Client: The target is bis(5'-nucleosyl)-tetraphosphatase [asymmetrical] from Chloroflexota, and the binder is a 90-residue minibinder.

Target: MKKILKKACGAVIFRRENNQILYLTVLYKSGLDYWGLVKGHVESGETEHETAKREIAEEVGLTNLTFYDGFRIEGKYNPTPNIKKLVVFFLAEAHTAKITLQLSEQVDYRWLPFEDMMKQLKYKQNRKFVRKADAFLKE

Starting design: MRRRRRRRRRRKRRELERFARESERRLLRLMREEIKNPEEQRRARKKYRKLRKRVREIIRRVGEKSFETLMEEIIDAFEEVYDILGLEDD

Structure prediction before any mutation:
Amino acid sequence: MKKILKKACGAVIFRRENNQILYLTVLYKSGLDYWGLVKGHVESGETEHETAKREIAEEVGLTNLTFYDGFRIEGKYNPTPNIKKLVVFFLAEAHTAKITLQLSEQVDYRWLPFEDMMKQLKYKQNRKFVRKADAFLKE
Amino acid sequence: MRRRRRRRRRRKRRELERFARESERRLLRLMREEIKNPEEQRRARKKYRKLRKRVREIIRRVGEKSFETLMEEIIDAFEEVYDILGLEDD
Repeated sequence: MKKILKKACGAVIFRRENNQILYLTVLYKSGLDYWGLVKGHVESGETEHETAKREIAEEVGLTNLTFYDGFRIEGKYNPTPNIKKLVVFFLAEAHTAKITLQLSEQVDYRWLPFEDMMKQLKYKQNRKFVRKADAFLKE
Repeated sequence: MRRRRRRRRRRKRRELERFARESERRLLRLMREEIKNPEEQRRARKKYRKLRKRVREIIRRVGEKSFETLMEEIIDAFEEVYDILGLEDD
């Protein structure tokens, strides 16, 4: 059977406050309530960056973002026999702490320093993505 | 004929069930292999139980929705769990 490729794009989002890097995490409400990263499905005709920018604006209200060239990380999985899923994350700097949630999908957010992000993100792959982003920013 | 319609509906249900079981088996394997922390495993198993319940509800709708619609709902449910758990596989 031919597999269908589905793609989602988002970003590890951070901001600077004084001498500290703070990362954004959101609490999704979609029946399974978990803290995660902002992403969403690619729509027809969008590039990966266009998708990430649109989803970030829709889900958390951030539009003034600086994307960091050279950071693109992916995850792949096969949720069912006929679907291959690719998730792509960029690294984006926000220039405000103000978040406006899309309440149909998210119910909470936090800005956390790296160590607290590692505690807040309960799943290995989300922690890996933020670890890679943090290493990239501290080079 | 009613017999043909009932037979077709039973065939569709079995196909959806097989598809779901294959998908569940893969997910459970990845959860076992990739999630070592006991607290994380408990939370993942809770999400898995909710997924199973949702999938059963979807399959119960055989005869109410098209096979394609039900298949997409099952796919979406699994995708959501993979996304939340952050699981990867080849």

How does this design sit?

Consultant: Every structure and outcome we discuss is computed rather than measured. The binder's third helix lies across the site, with Ile75, Phe78 and Tyr82 against the target's stretch from Tyr77 to Ile83. Its Asp76, Glu79 and Asp83 form salt bridges with a cluster of target lysines: Lys6, Lys39 and Lys85. The first helix touches the loop around target Thr80, the second reaches target Leu32, and the tail runs alongside target Lys76.

Client: The first candidate has leucine in place of the binder's Ala44 and methionine in place of Ile84. Does it gain or lose affinity?

Consultant: It is predicted to lose a great deal. Ala44 has no lasting target contact, while Ile84 rests against target Leu32 and Tyr34. Methionine may fit there less snugly, or leucine may crowd the second helix, but the candidate has no reliable placement on the target, and neither mutation can be singled out.

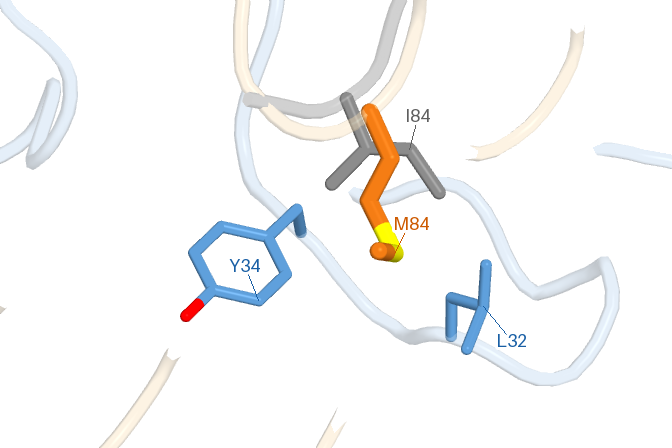
Methionine in place of Ile84, overlaid on the earlier pose near target Leu32 and Tyr34, with the old side chain gray, the new one orange and target residues blue. Only one of the repeated predictions is pictured each time, with dashes for its possible hydrogen bonds; the discussion ignores those that don't recur across predictions.

Client: Is a candidate with leucine in place of Phe19 and tryptophan in place of Glu88 the better binder?

Consultant: Yes, predicted better, and it becomes the parent sequence. Leu19 keeps target Thr80 and Pro81 but lets go of Asn82. Glu88 touches target Gly75 and Gln125 and pairs with Lys128. Tryptophan spreads over target Gly75, Lys76, Tyr77, Val87, Gln125 and Phe129, and its backbone hydrogen-bonds to Gln125, while binder Asp90 takes over the salt bridge. Covering this partly hydrophobic patch plausibly helps, though the two mutations arrive together.

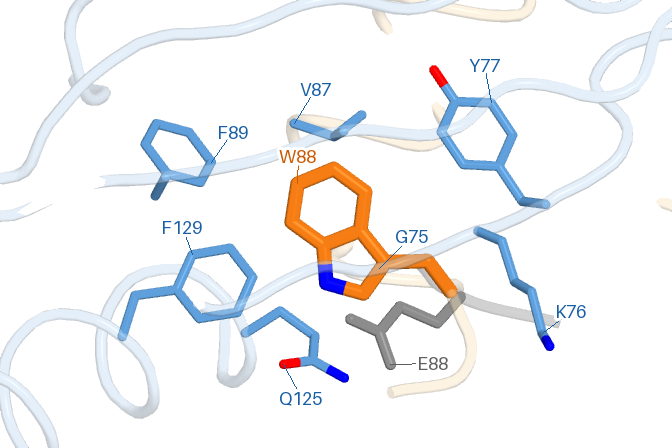
Tryptophan in place of Glu88, among target residues including Tyr77, Val87, Gln125 and Phe129.

Client: Would tyrosine in place of Phe78, with tryptophan in place of Tyr82, bind weaker or stronger than the parent sequence?

Consultant: Much weaker, most likely, with no dependable pose predicted. Both original rings lean on target Pro79, and binder Tyr82 also meets target Tyr77. Enlarging two side chains a helical turn apart may overcrowd that surface.

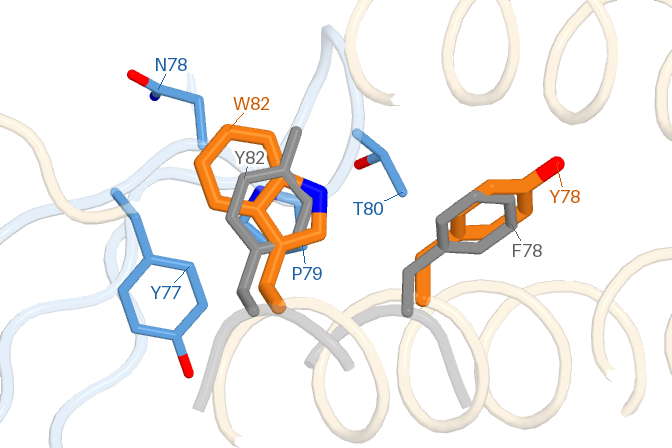
Tyrosine in place of Phe78 and tryptophan in place of Tyr82, beside target Tyr77 through Thr80.

Client: Tell me what phenylalanine in place of Tyr82 and glutamate in place of Trp88 do to affinity.

Consultant: They lower predicted affinity sharply, and the binder's position becomes uncertain. The pair removes the hydroxyl from the ring beside target Tyr77 and Pro79, along with the large ring that reaches target Val87 and Phe129. Either loss could matter.

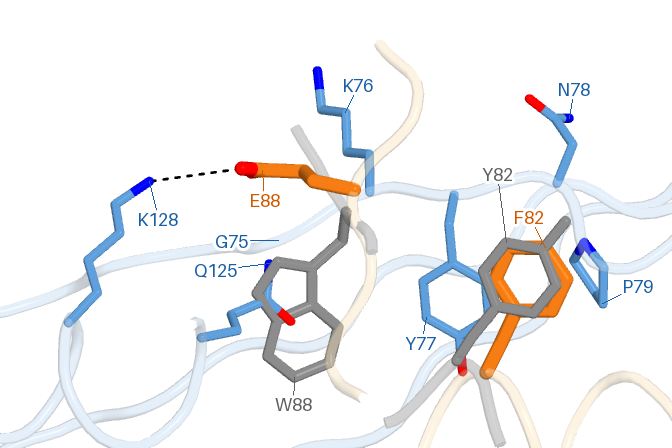
Phenylalanine in place of Tyr82 and glutamate in place of Trp88, near target Tyr77, Pro79, Gln125 and Lys128.

Client: Would tryptophan in place of Tyr82, on its own, improve our hit?

Consultant: No, it is a predicted setback. Tryptophan keeps target Tyr77 and Pro79 and adds Asn78, while binder Asp89 loses its packing against target Lys76. Touching more of this loop does not necessarily mean fitting it better.

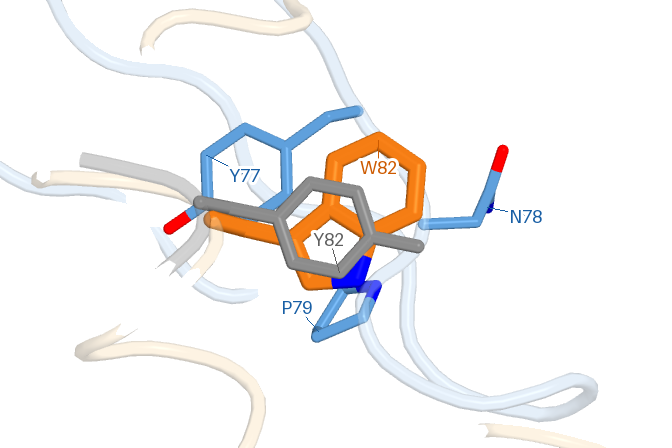
Tryptophan in place of Tyr82, beside target Tyr77, Asn78 and Pro79.

Client: Explain whether serine in place of Trp88 gains or loses affinity.

Consultant: It loses affinity in the prediction. Serine hydrogen-bonds to the backbone of target Lys76, but tryptophan's broad packing disappears, as does the salt bridge from binder Asp90 to target Lys128. This mutation isolates position 88, and suggests that a small polar group cannot substitute for the ring's coverage.

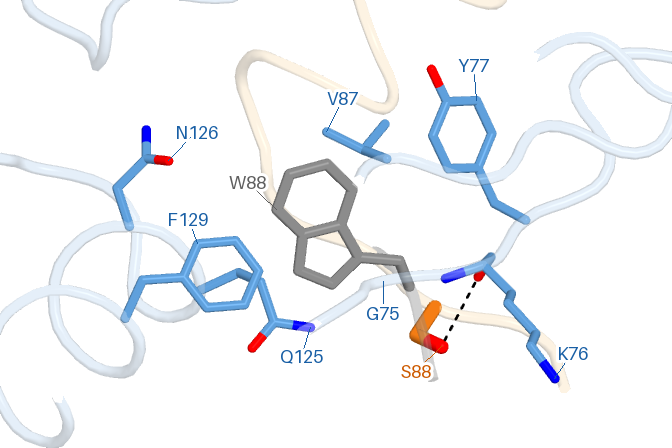
Serine in place of Trp88, near target Lys76, Tyr77, Val87, Gln125 and Phe129.

Client: Does tryptophan in place of Tyr82, with phenylalanine in place of Leu85, make a better binder?

Consultant: No, predicted worse. Phe85 meets target Tyr123 just as leucine does, and Trp82 again adds target Asn78. Binder Arg43 also comes close to target Lys122, a potentially repulsive pairing. Since Trp82 is already unfavorable alone, phenylalanine's own effect is unclear.

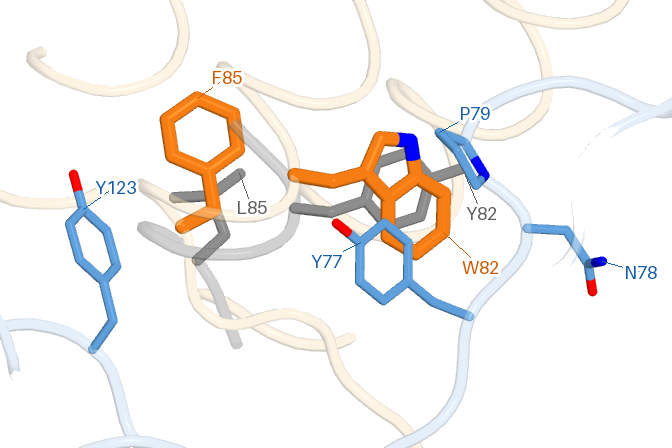
Tryptophan in place of Tyr82 and phenylalanine in place of Leu85, with target Tyr77, Asn78, Pro79 and Tyr123.

Client: Would alanine in place of Phe78 and arginine in place of Gly86 make binding weaker or stronger?

Consultant: Far weaker, by prediction, with no trustworthy pose. Alanine removes the ring that rests on target Pro79. Gly86 only grazes target Gln125, but it sits just past the third helix, where glycine's flexibility may help the tail turn. Either mutation could be responsible.

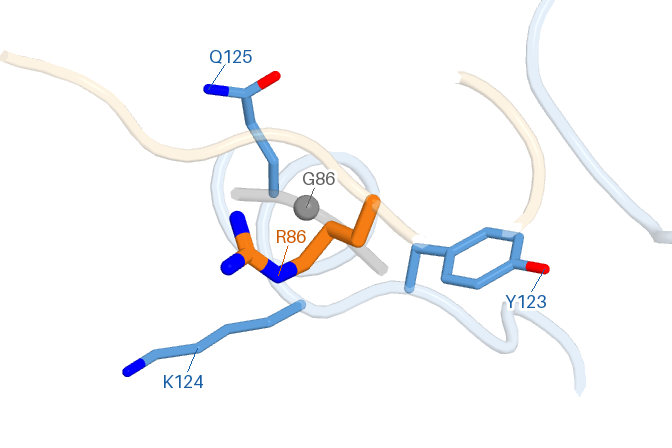
Arginine in place of Gly86, near target Tyr123, Lys124 and Gln125.

Client: What does valine in place of Glu40 do to affinity?

Consultant: It raises predicted affinity, so valine joins the parent sequence. This second-helix position gives up a salt bridge to target Arg127 and instead nestles against target Lys122 and Tyr123. An exposed salt bridge competes with water, so nonpolar contact with the tyrosine ring and the lysine's carbon chain may be worth more.

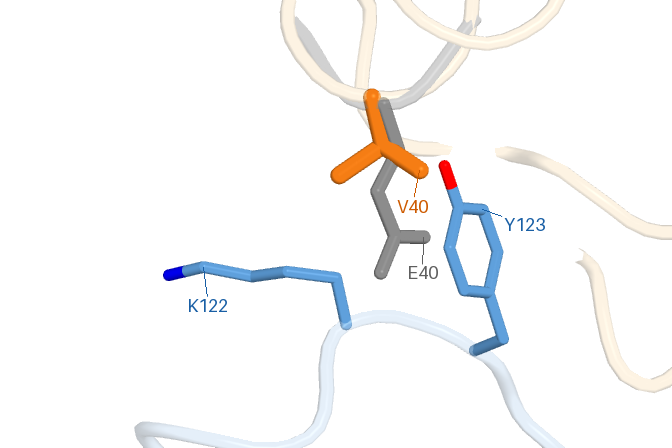
Valine in place of Glu40, with the old binder overlaid on the new pose, beside target Lys122 and Tyr123.

Client: Would moving to phenylalanine in place of Tyr82 improve our hit?

Consultant: No, the prediction is a large setback. The ring still meets target Tyr77 and Pro79, so its own contacts do not explain the drop. In the tail, Trp88 loses target Lys76, and Asp90 loses its packing on target Lys128 and its salt bridge to Lys132. The hydroxyl appears to matter, though no hydrogen-bond partner is evident.

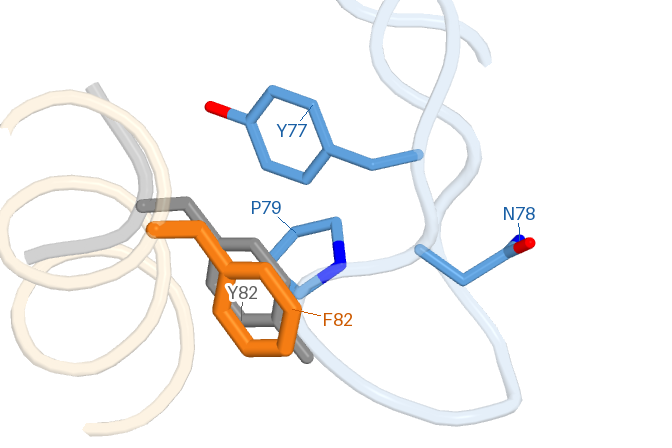
Phenylalanine in place of Tyr82, beside target Tyr77, Asn78 and Pro79.

Client: Does a candidate with leucine in place of Ile35 and glutamate in place of Ile75 gain or lose affinity?

Consultant: It is expected to lose heavily, and finds no convincing placement. In the parent sequence, Ile35 touches target Tyr123 from a loop, and Ile75 lies against target Thr80 and Ile83. Reshaping the first contact or putting a charge into the second could each be costly.

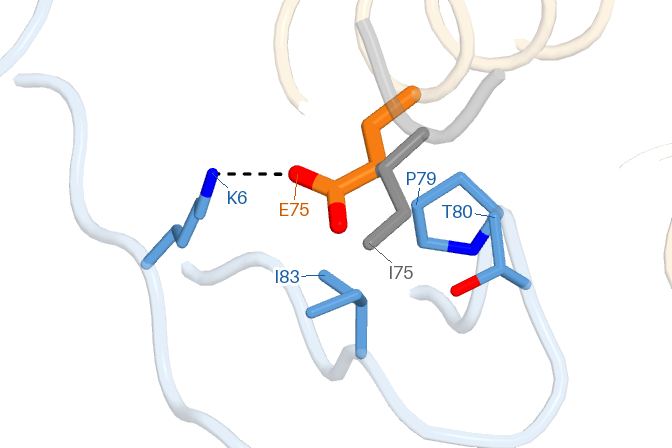
Glutamate in place of Ile75, near target Lys6, Pro79, Thr80 and Ile83.

Client: With glutamate in place of Arg43 and tyrosine in place of Lys47, is the binder predicted to be better?

Consultant: Yes, predicted better, and both mutations enter the parent sequence. Arg43 only brushes target Leu32 and Asp33, whereas glutamate lies against target Lys122 and forms a salt bridge with it. Tyr47 keeps lysine's contact with target Leu32, and its hydrogen bond goes to the backbone of that leucine instead of target Ser30. Complementary charge and a ring against leucine could both contribute.

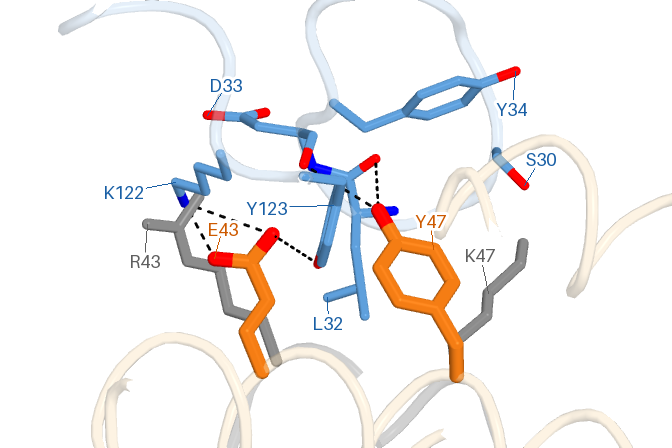
Glutamate in place of Arg43 and tyrosine in place of Lys47, with target Ser30, Leu32, Asp33 and Lys122.

Client: Would glutamate in place of Ile75, with tryptophan in place of Tyr82, bind weaker or stronger?

Consultant: Weaker is the expectation. Glu75 keeps target Thr80 and Ile83 and gains a hydrogen bond to target Asn82, while Trp82 adds target Asn78. However, binder Leu19 slips off target Thr80, and Trp88 off target Lys76. The new contacts may come at the expense of the surrounding fit.

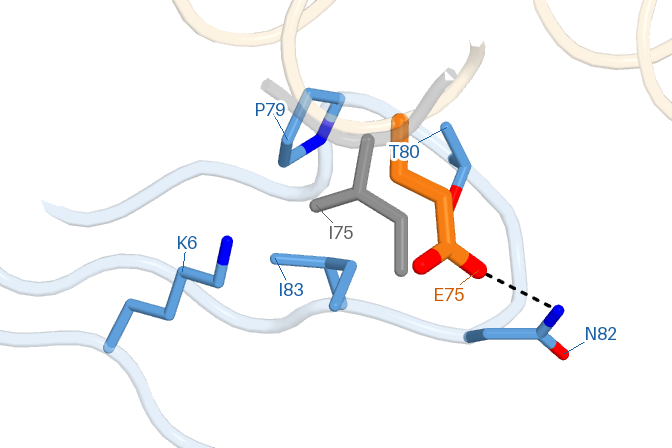
Glutamate in place of Ile75, near target Thr80, Asn82 and Ile83.

Client: Tell me what tryptophan in place of Tyr82 does alone in this parent sequence.

Consultant: It lowers computed affinity again. It adds target Asn78, and binder Phe78 gains target Thr80, with no contact lost, so the contacts leave the result unexplained. It also means the previous loss cannot be pinned on Glu75.

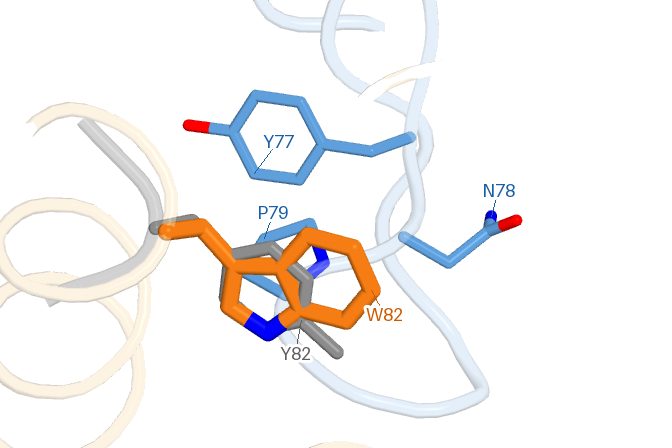
Tryptophan in place of Tyr82, with target Tyr77, Asn78 and Pro79.

Client: Would tyrosine in place of Ile75 and phenylalanine in place of Leu85 improve our hit?

Consultant: No, a modelled setback. Tyr75 keeps target Ile83 but trades Thr80 for Lys6 and Pro79. Phe85 stays on target Tyr123, while binder Ile35 loses that contact. Glu43 also loses its packing against target Lys122, and binder Tyr47 its hydrogen bond. The bulkier rings may displace neighbors, though their effects are not separated.

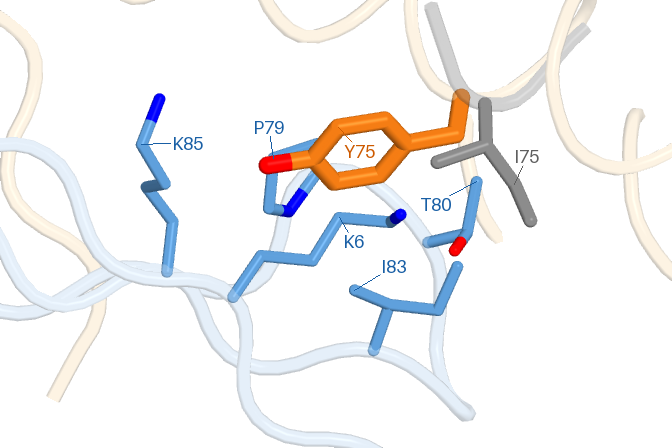
Tyrosine in place of Ile75, near target Lys6, Pro79, Thr80 and Ile83.

Client: Explain whether aspartate in place of Lys50, with phenylalanine in place of Leu87, gains or loses affinity.

Consultant: It is predicted to lose affinity. Lys50 hydrogen-bonds to the backbone of target Ser30, whereas the shorter aspartate holds no steady contact. Phe87, like leucine, only skims target Tyr77, and binder Tyr47 loses its hydrogen bond to target Leu32. A looser hold on that target loop is a plausible cause.

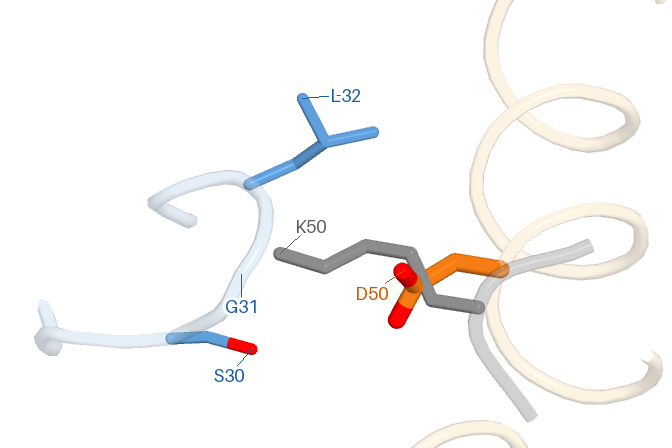
Aspartate in place of Lys50, near target Ser30, Gly31 and Leu32.

Client: Is the candidate with asparagine in place of Tyr82 the better binder?

Consultant: No, predicted worse. Asparagine still touches target Tyr77 but no longer Pro79, and binder Ile35, Asp83 and Trp88 each lose some packing, despite gains elsewhere. Considering all the replacements at position 82, I infer that it favors both tyrosine's shape and its polar tip.

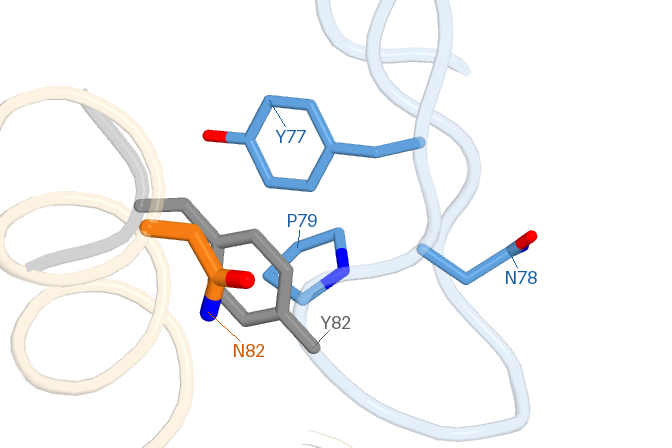
Asparagine in place of Tyr82, beside target Tyr77, Asn78 and Pro79.

Client: Which design comes out best overall?

Consultant: The one with leucine in place of Phe19, valine in place of Glu40, glutamate in place of Arg43, tyrosine in place of Lys47 and tryptophan in place of Glu88. It is predicted to bind far better than the starting design, with a confidently modelled interface.

Final design: MRRRRRRRRRRKRRELERLARESERRLLRLMREEIKNPEVQREARKYYRKLRKRVREIIRRVGEKSFETLMEEIIDAFEEVYDILGLWDD

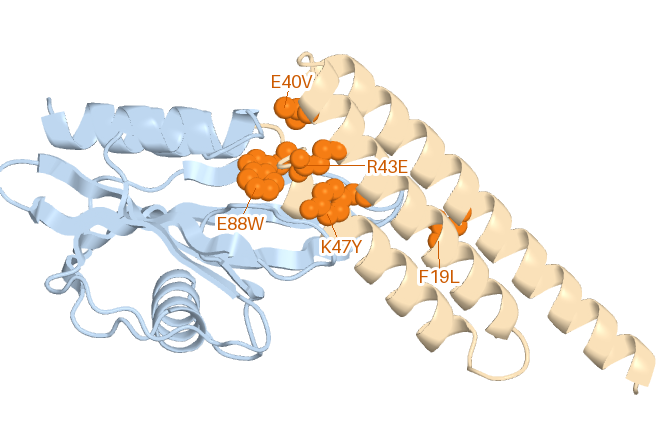
The whole final complex, with the target pale blue, the binder pale orange and side chains that differ from the start as orange spheres.

Client: What does this target want from a binder?

Consultant: The predictions favor two aromatic anchors: tyrosine at binder position 82, against target Tyr77 and Pro79, and tryptophan at 88, across target Gly75, Gln125 and Phe129. On the second helix they favor a small nonpolar side chain at 40, beside target Tyr123, and, as a pair, glutamate at 43 facing target Lys122 and tyrosine at 47 on target Leu32.

The favored design also keeps the binder's acidic residues at 72, 76, 79, 83 and 90 opposite target lysines, though no candidate tests them. Binder Lys50, Ile75, Phe78, Ile84, Leu85 and Gly86 seem worth retaining, on evidence from paired mutations only.

The predictions argue against phenylalanine, tryptophan or asparagine at 82, against shrinking 88 to serine, and against adding bulk along the third helix merely to touch more of the target.